# Substitutions in an antibody Fv against a PemK-like, MazF-like toxin

The target is a PemK-like, MazF-like toxin of a type II toxin-antitoxin system from Haloferacales.

Target sequence: MLLEQGAIIWAVDPFKDNGEGRPWLVIGNSEAPFHGEQYICLALTSKTYHDEALPLREDDYDDAPLSMQSHIMPWSVATIERKDIERYVTAVGRHPLEKALERLGRYIDIDD

Starting Fv, with heavy (HC) and light (LC) chains each numbered sequentially: VH: QVQLLESGAELARPGASVKLSCKASGYTFTKYSMQWVRQRPGQGLEWIGAILIFGGDTRYSQKFKGKATLTADTSSSTASMQLSSLASEDSAVYYCARDGIVPAYWGQGTSVTVSS VL: DIQMTQSPSSLSASLGGKVTITCKANQDIDIQLAWYQHKPGKGPRLLIYYGSILHSGISSRFSGSGSGRDYSFSISNLEPEDAATYYCLQSIKSPLTFGGGTKLEIK

Computed backbone of the complex, before any changes:
Amino acid sequence: MLLEQGAIIWAVDPFKDNGEGRPWLVIGNSEAPFHGEQYICLALTSKTYHDEALPLREDDYDDAPLSMQSHIMPWSVATIERKDIERYVTAVGRHPLEKALERLGRYIDIDD
Amino acid sequence: QVQLLESGAELARPGASVKLSCKASGYTFTKYSMQWVRQRPGQGLEWIGAILIFGGDTRYSQKFKGKATLTADTSSSTASMQLSSLASEDSAVYYCARDGIVPAYWGQGTSVTVSS
Amino acid sequence: DIQMTQSPSSLSASLGGKVTITCKANQDIDIQLAWYQHKPGKGPRLLIYYGSILHSGISSRFSGSGSGRDYSFSISNLEPEDAATYYCLQSIKSPLTFGGGTKLEIK
Repeated sequence: MLLEQGAIIWAVDPFKDNGEGRPWLVIGNSEAPFHGEQYICLALTSKTYHDEALPLREDDYDDAPLSMQSHIMPWSVATIERKDIERYVTAVGRHPLEKALERLGRYIDIDD
Repeated sequence: QVQLLESGAELARPGASVKLSCKASGYTFTKYSMQWVRQRPGQGLEWIGAILIFGGDTRYSQKFKGKATLTADTSSSTASMQLSSLASEDSAVYYCARDGIVPAYWGQGTSVTVSS
Repeated sequence: DIQMTQSPSSLSASLGGKVTITCKANQDIDIQLAWYQHKPGKGPRLLIYYGSILHSGISSRFSGSGSGRDYSFSISNLEPEDAATYYCLQSIKSPLTFGGGTKLEIK
């Protein structure tokens, strides 16, 4: 089972203790250790808005769009285990993925 | 256009097994999950489980563990559910549905009748 | 498991009228709620998801609202084709669970 980079999945939220799921953007590539059993992901939100969240437009999707209010949270990183993935939802194209990775990269650069 | 075509009605004896099929078209079969739902006579809809097609991973409602087995054949774009050890309470209409945010596209249903 | 309590279980209404159906979850489901129409011999038909968003091709006579645990679904300007059984579904947590259904008759 190999999800492509840019896939949006519904998976159990590892930050909640109650089995609730949420959408996640797959950002990890095939060179990551355990790729296929785990995926490096960013959370999506439709309810919380922060200036650093990246809005998704209809043009950003390679498959069916989500609601207009969906945003990538480039600071909200998790490793999602295959066993916790419940379904594929849709996918984004290269541009929103690059933008998200660029934004995340700024947060995890070495301080100088 | 997404279409799900389910197999024909089944008549079975108690203790037998049946295999229901759901042939998909109009989308990339291997990307999405397939959900299975049933409706017993005079009752509402019950979720049975789901299969993640690209990896074959399955999820089952606790009630249907050991009763239902979900599989998929990517070469024929067909999802299947085997029901084992059939009893009269397994008589129902069984639906497949393609998932996304929610199950949005549904088959027409397969009637299973278990005669005692 | 999340329990969905749907009411009423049945109702009758006149052509051109309006009906409202409710679903209550036993925990917060954060608008992860859909409404389906089901007619005998056919598969369920998705009408509304995210509590209030119309699925593509669905008439604006159908509407949904709600948050937290409490959700409502309405059909306005009832037509004969609206006679069906309606179900809510929560999708925040496996197992997916449906309400008990509401059978709508048009008189």

Nothing was measured in the lab, so every structure and outcome below is a computed prediction.

## Round 1: LC S94->R/L96->Y

Both positions sat in CDR-L3, where LC S94 hydrogen-bonded to target E86 and LC L96 had no consistent contact. The pair ranked higher than the start and became the best design so far.

LC R94 lay against target E86 and formed a salt bridge, while LC Y96 reached target R87 with a hydrogen bond. LC K93 also picked up target E20, though the HC I101 backbone lost its bond to target R87. Longer side chains with complementary polar ends probably suited these two charged residues.

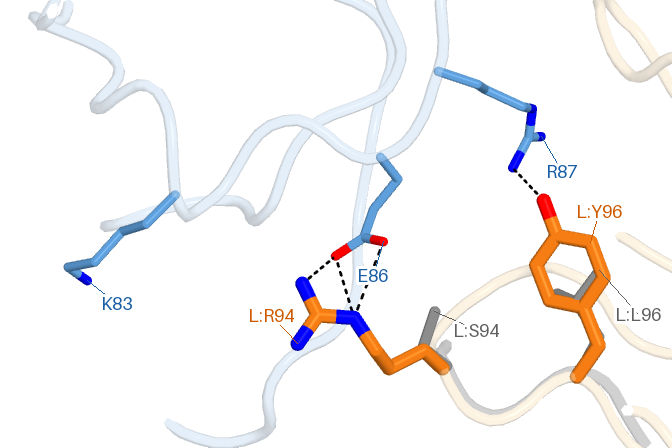
LC S94->R/L96->Y near target K83, E86 and R87, with old side chains in gray, new ones in orange and target residues in blue. Only one of the repeated predictions is pictured each time, with dashes for its possible hydrogen bonds; some don't hold up in repeat predictions, and the text doesn't count them.

## Round 2: HC Y32->F/LC R94->S

HC Y32 in CDR-H1 hydrogen-bonded to target D63 and rested on target Y88, and LC R94 held the salt bridge to target E86. Together, these substitutions were predicted to impair binding, and they were dropped.

HC F32 kept only the Y88 contact, and LC S94 returned to a simple hydrogen bond. HC S33 and HC R59 also lost bonds to the target backbone at E86 and R82, respectively. Giving up the charge pair was a plausible cause, although the missing tyrosine hydroxyl could not be excluded from this round alone.

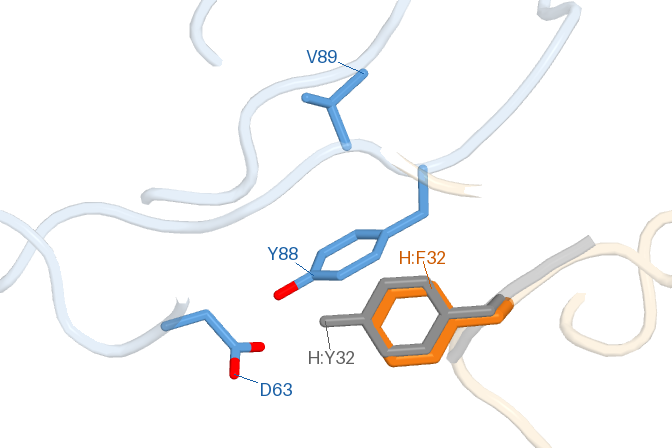
HC Y32->F with target D63, Y88 and V89.

## Round 3: HC D57->S/LC Y50->F

HC D57 in CDR-H2 lay against target R82 in a salt bridge, while LC Y50 in CDR-L2 touched target M68. This variant ranked far lower than the best design so far and was discarded.

The complex was too uncertain for any new contacts to be read. Serine cannot offset an arginine's charge, whereas phenylalanine preserves the tyrosine ring, so the loss of HC D57 seemed the likelier problem.

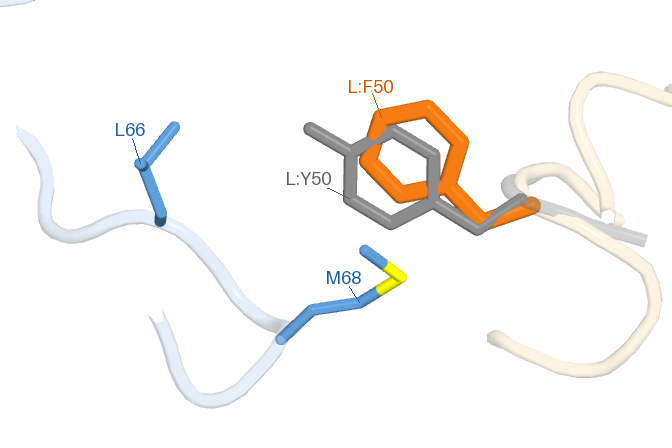
LC Y50->F with target L66 and M68.

## Round 4: HC Y32->M/LC Y50->W

These substitutions replaced two tyrosines: HC Y32, which contacted target D63 and Y88, and LC Y50, which leaned on target M68. The combination was expected to reduce affinity and was not kept.

HC M32 still met target Y88 but no longer bonded to D63. LC W50 spread across target L66, S67 and M68, HC F54 reached target L2, and the HC I101 backbone regained target R87. The added contacts did not explain the decline. A flexible methionine may have fitted less well than a ring, or tryptophan may have been too bulky.

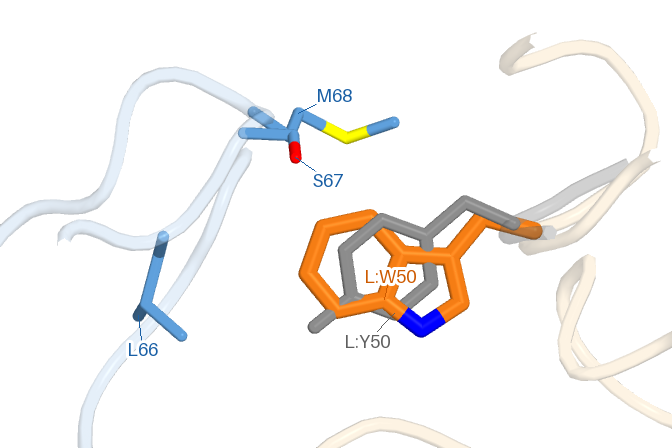
LC Y50->W with target L66, S67 and M68.

## Round 5: HC F54->I/D57->N

In CDR-H2, HC F54 covered M1 and L3 at the target's N-terminus, and HC D57 paired with target R82. The result ranked far worse, leaving the round 1 design in place.

HC I54 touched target M1, L2 and L3, while HC N57 traded the salt bridge for a hydrogen bond to the R82 backbone. LC R94 gained a bond to the target E86 backbone, but HC L52 lost its contact with that residue, and HC R59 let go of the target backbone at R82 and K83. Asparagine is close to aspartate in shape but uncharged. Taken with round 3, this suggested that the negative charge helped seat the whole loop, although neither round changed HC D57 alone.

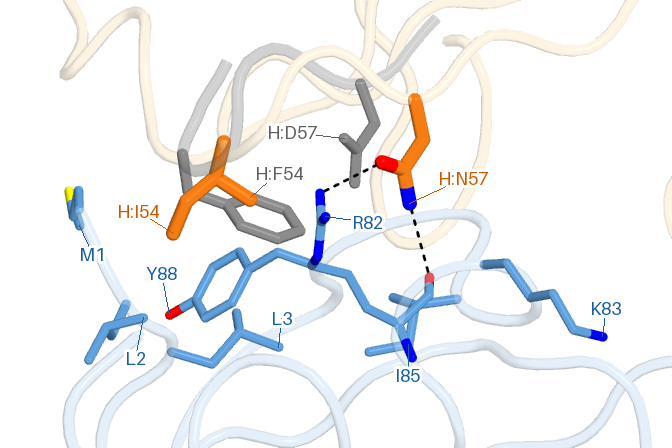
HC F54->I/D57->N with target M1, L2, L3, R82 and K83.

## Round 6: HC D99->S/LC I31->T

HC D99 in CDR-H3 sat against target R87 and formed a salt bridge with it. LC I31 in CDR-L1 made a nonpolar contact with target M68. Binding was predicted to be severely impaired, and neither substitution was retained.

No reliable binding geometry emerged. Removing the acidic partner of target R87 was the more obvious suspect, but the smaller, more polar threonine beside target M68 could also have contributed.

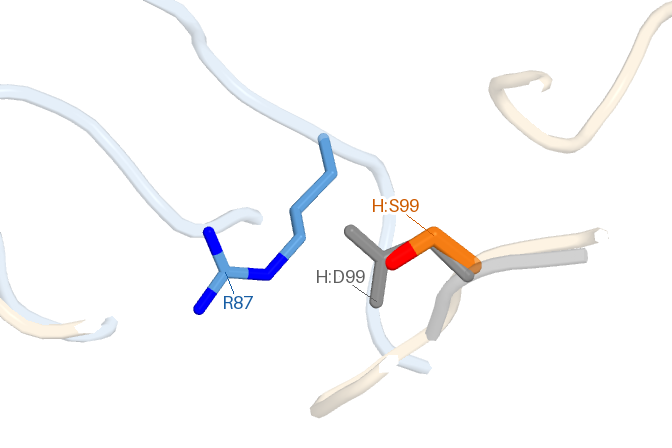
HC D99->S with target R87.

## Round 7: HC Y32->F/LC Y49->L

HC Y32 had its contacts with target D63 and Y88. LC Y49, a framework residue just before CDR-L2, both touched and hydrogen-bonded to target S67. This pair ranked better and was carried forward as the best design so far.

HC F32 stayed on target Y88 and LC L49 on target S67, each without its hydrogen bond. The HC I101 backbone bond to target R87 returned. Perhaps the smaller leucine let CDR-H3 settle, but that bond had also returned in round 4, so the contacts gave no complete explanation.

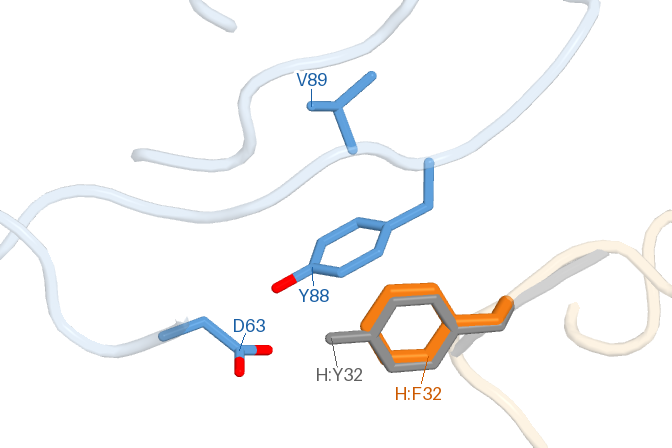
HC Y32->F with target D63, Y88 and V89.

## Round 8: HC I101->E

HC I101 in CDR-H3 lay against target L66 and V89, with its backbone bonded to target R87. Glutamate here was expected to enhance affinity, and this variant became the best design so far.

HC E101 gave up target V89 but kept the L66 contact and the bond to R87. It also reached target S67, hydrogen-bonding to both its side chain and its backbone. A carboxylate can accept bonds from a hydroxyl and a backbone NH at once, which likely suited this loop better than isoleucine did. With only one substitution made, the gain belonged to this position.

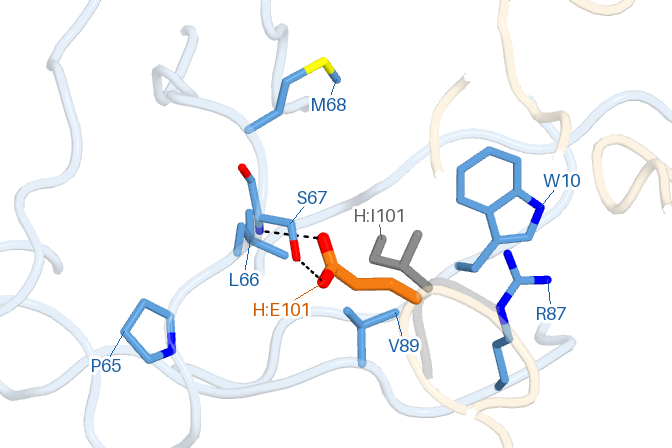
HC I101->E with target L66, S67, R87 and V89.

## Round 9: LC I31->L/S91->N

LC I31 touched target M68, while LC S91 in CDR-L3 only grazed target W10 and R87. The ranking stayed about the same, so the round 8 design was retained.

LC L31 had no lasting contact. LC N91 moved against target R87 and bonded to it through its own backbone, while HC S33 lost its contact with R87 and HC D99 lost its salt bridge. The arginine appeared to have exchanged partners for no net benefit. That also cautioned against blaming round 6 entirely on the salt bridge.

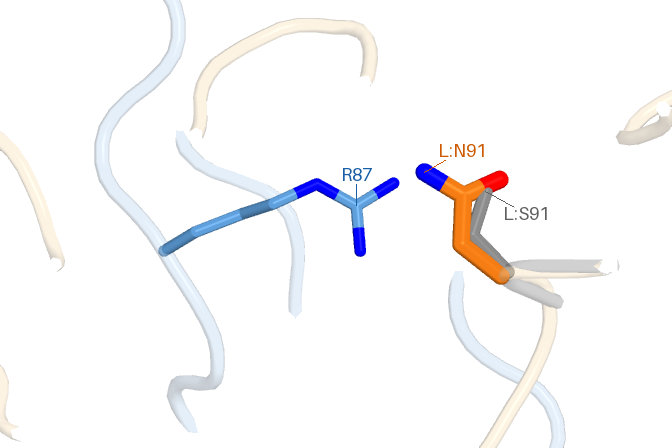
LC S91->N with target R87.

## Round 10: HC F54->V

The ring of HC F54 rested on target M1 and L3. Shrinking it to valine left predicted binding essentially unchanged, and the phenylalanine stayed.

HC V54 reached only target M1, so the L3 contact seemed dispensable. Tolerance of a small branched side chain here also pointed toward HC D57->N as the main problem in round 5.

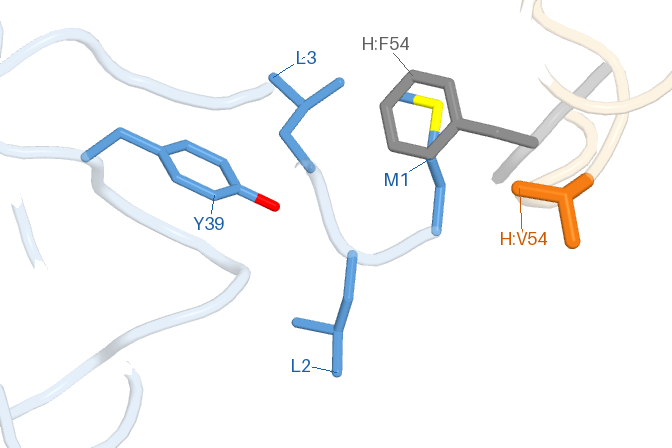
HC F54->V with target M1, L2 and L3.

## Round 11: HC F54->Y

This substitution added a hydroxyl to the same ring over target M1 and L3. It ranked about level with the best design so far and was not adopted.

HC Y54 kept both contacts and added a hydrogen bond between its backbone and that of target M1. Chain ends are often mobile, which might explain why neither adding nor removing a contact there mattered much.

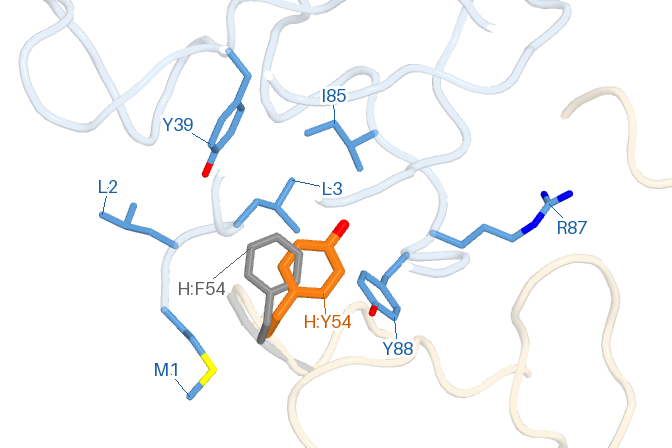
HC F54->Y with target M1, L2 and L3.

## Round 12: HC F32->Y

HC F32, which lay against target Y88, was returned to the original tyrosine. No clear change in affinity was predicted, and HC F32 remained.

HC Y32 recovered the hydrogen bond to target D63 and kept Y88. The bond was apparently worth little, perhaps because water could serve the aspartate equally well. By inference, LC R94->S drove the decline in round 2 and LC Y49->L the gain in round 7, though both occurred in earlier backgrounds.

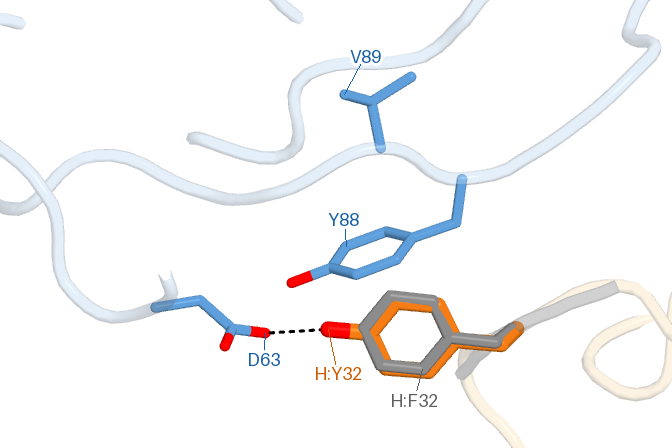
HC F32->Y with target D63, Y88 and V89.

## Round 13: LC S91->Y/I92->R

LC S91 brushed target W10 and R87. Its neighbor LC I92 touched target E20 and shared a backbone hydrogen bond with target G21. The double substitution ranked lower and was set aside.

LC R92 formed a salt bridge with target E20 but lost the G21 bond, and LC Y91 made only marginal contact with target R87. HC E101 gained target V89, while HC S33 lost target E86 and R87, and HC R59 lost its bond to the R82 backbone. The two larger side chains may have shifted the interface by more than one new charge pair could repay.

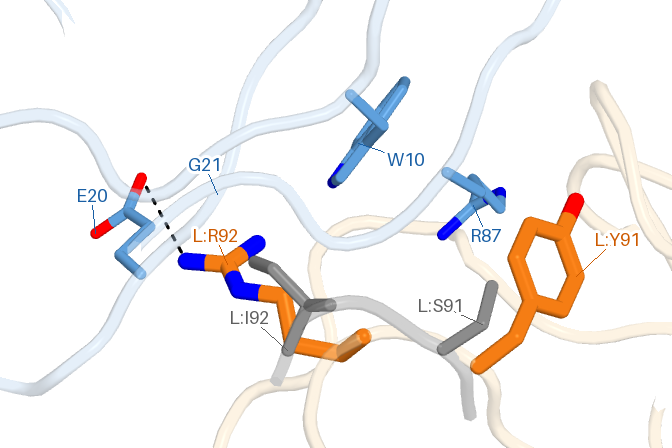
LC S91->Y/I92->R with target W10, E20, G21 and R87.

## Round 14: LC Y50->H/I53->V

Both CDR-L2 residues lay against target S67 and M68. Making them smaller neither raised nor lowered the ranking appreciably, so the best design so far stood.

LC H50 hydrogen-bonded to target S67 and stayed on M68, while LC V53 kept only M68. The new bond may have offset the reduced packing, or this patch may simply have tolerated smaller residues.

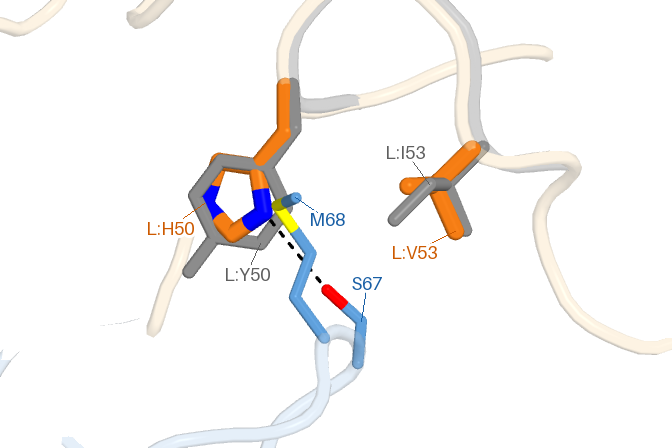
LC Y50->H/I53->V with target S67 and M68.

## Round 15: HC S33->V

HC S33 in CDR-H1 hydrogen-bonded to the backbone of target E86 and touched target R87. Valine ranked about the same and was not carried forward.

Without a hydroxyl, HC V33 kept only the R87 contact. The bond therefore looked optional, and its loss alone probably did not account for rounds 2 and 13.

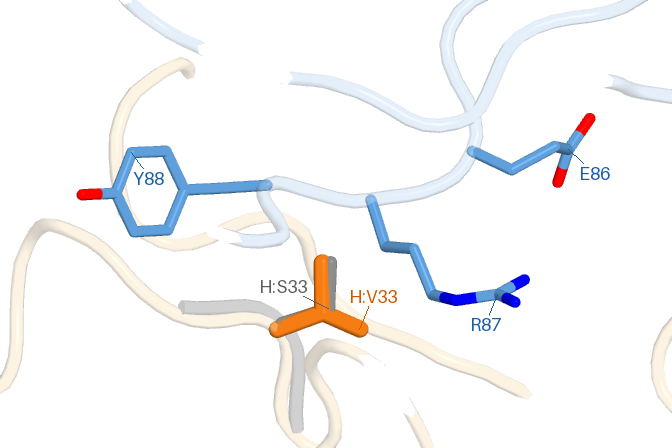
HC S33->V with target E86, R87 and Y88.

## Round 16: HC F32->Y/L52->I

HC F32 rested on target Y88, and HC L52 in CDR-H2 spanned target I85 and E86. Predicted binding hardly moved, and neither substitution was kept.

HC Y32 again bonded to target D63. HC I52 touched only target E86, and HC R59 lost its bond to the target R82 backbone. Since the tyrosine alone had been neutral, these small losses seemed to be tolerated too.

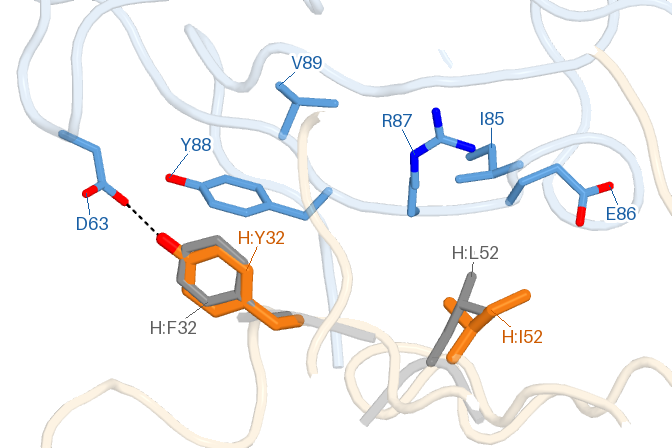
HC F32->Y/L52->I with target D63, I85, E86 and Y88.

## The final design and what this target wants

The round 8 design was the best overall, carrying HC Y32->F/I101->E and LC Y49->L/S94->R/L96->Y. It ranked far higher than the start, with a confidently predicted interface.

Final sequence: VH: QVQLLESGAELARPGASVKLSCKASGYTFTKFSMQWVRQRPGQGLEWIGAILIFGGDTRYSQKFKGKATLTADTSSSTASMQLSSLASEDSAVYYCARDGEVPAYWGQGTSVTVSS VL: DIQMTQSPSSLSASLGGKVTITCKANQDIDIQLAWYQHKPGKGPRLLILYGSILHSGISSRFSGSGSGRDYSFSISNLEPEDAATYYCLQSIKRPYTFGGGTKLEIK

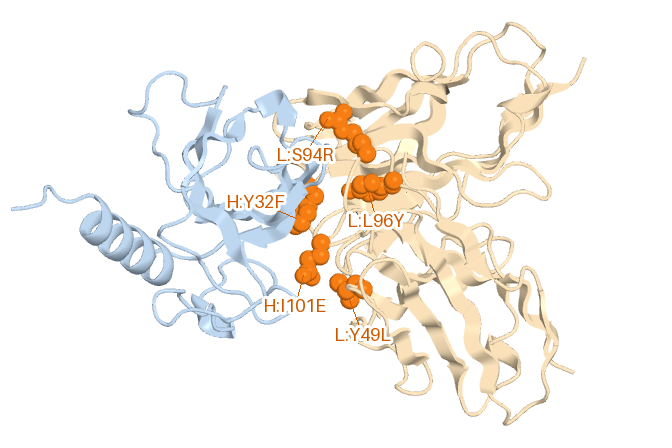
The whole final complex, with the target in pale blue, the binder in pale orange and side chains that differ from the start as orange spheres.

The predictions favored charge matching along target R82 to R87. That meant aspartate at HC 57 for target R82, and arginine at LC 94 for target E86, which HC R59 also paired with in the final model. Target R87 was held by HC D99, LC Y96 and the backbone of HC G100 and E101. Much of this evidence came from paired substitutions, so individual contributions remained inferred.

At the target's L66 to M68 loop, the best-supported choice was glutamate at HC 101, accepting hydrogen bonds from target S67. Leucine appeared preferable to tyrosine at LC 49. Either phenylalanine or tyrosine served at HC 32 against target Y88, while HC 33, 52 and 54 and LC 50 and 53 tolerated modest changes.

The predictions argued against removing the charge at HC 57, HC 99 or LC 94, enlarging LC 91 and 92 together, and combining methionine at HC 32 with tryptophan at LC 50. Extra hydrogen bonds to target M1 or D63 brought no predicted gain.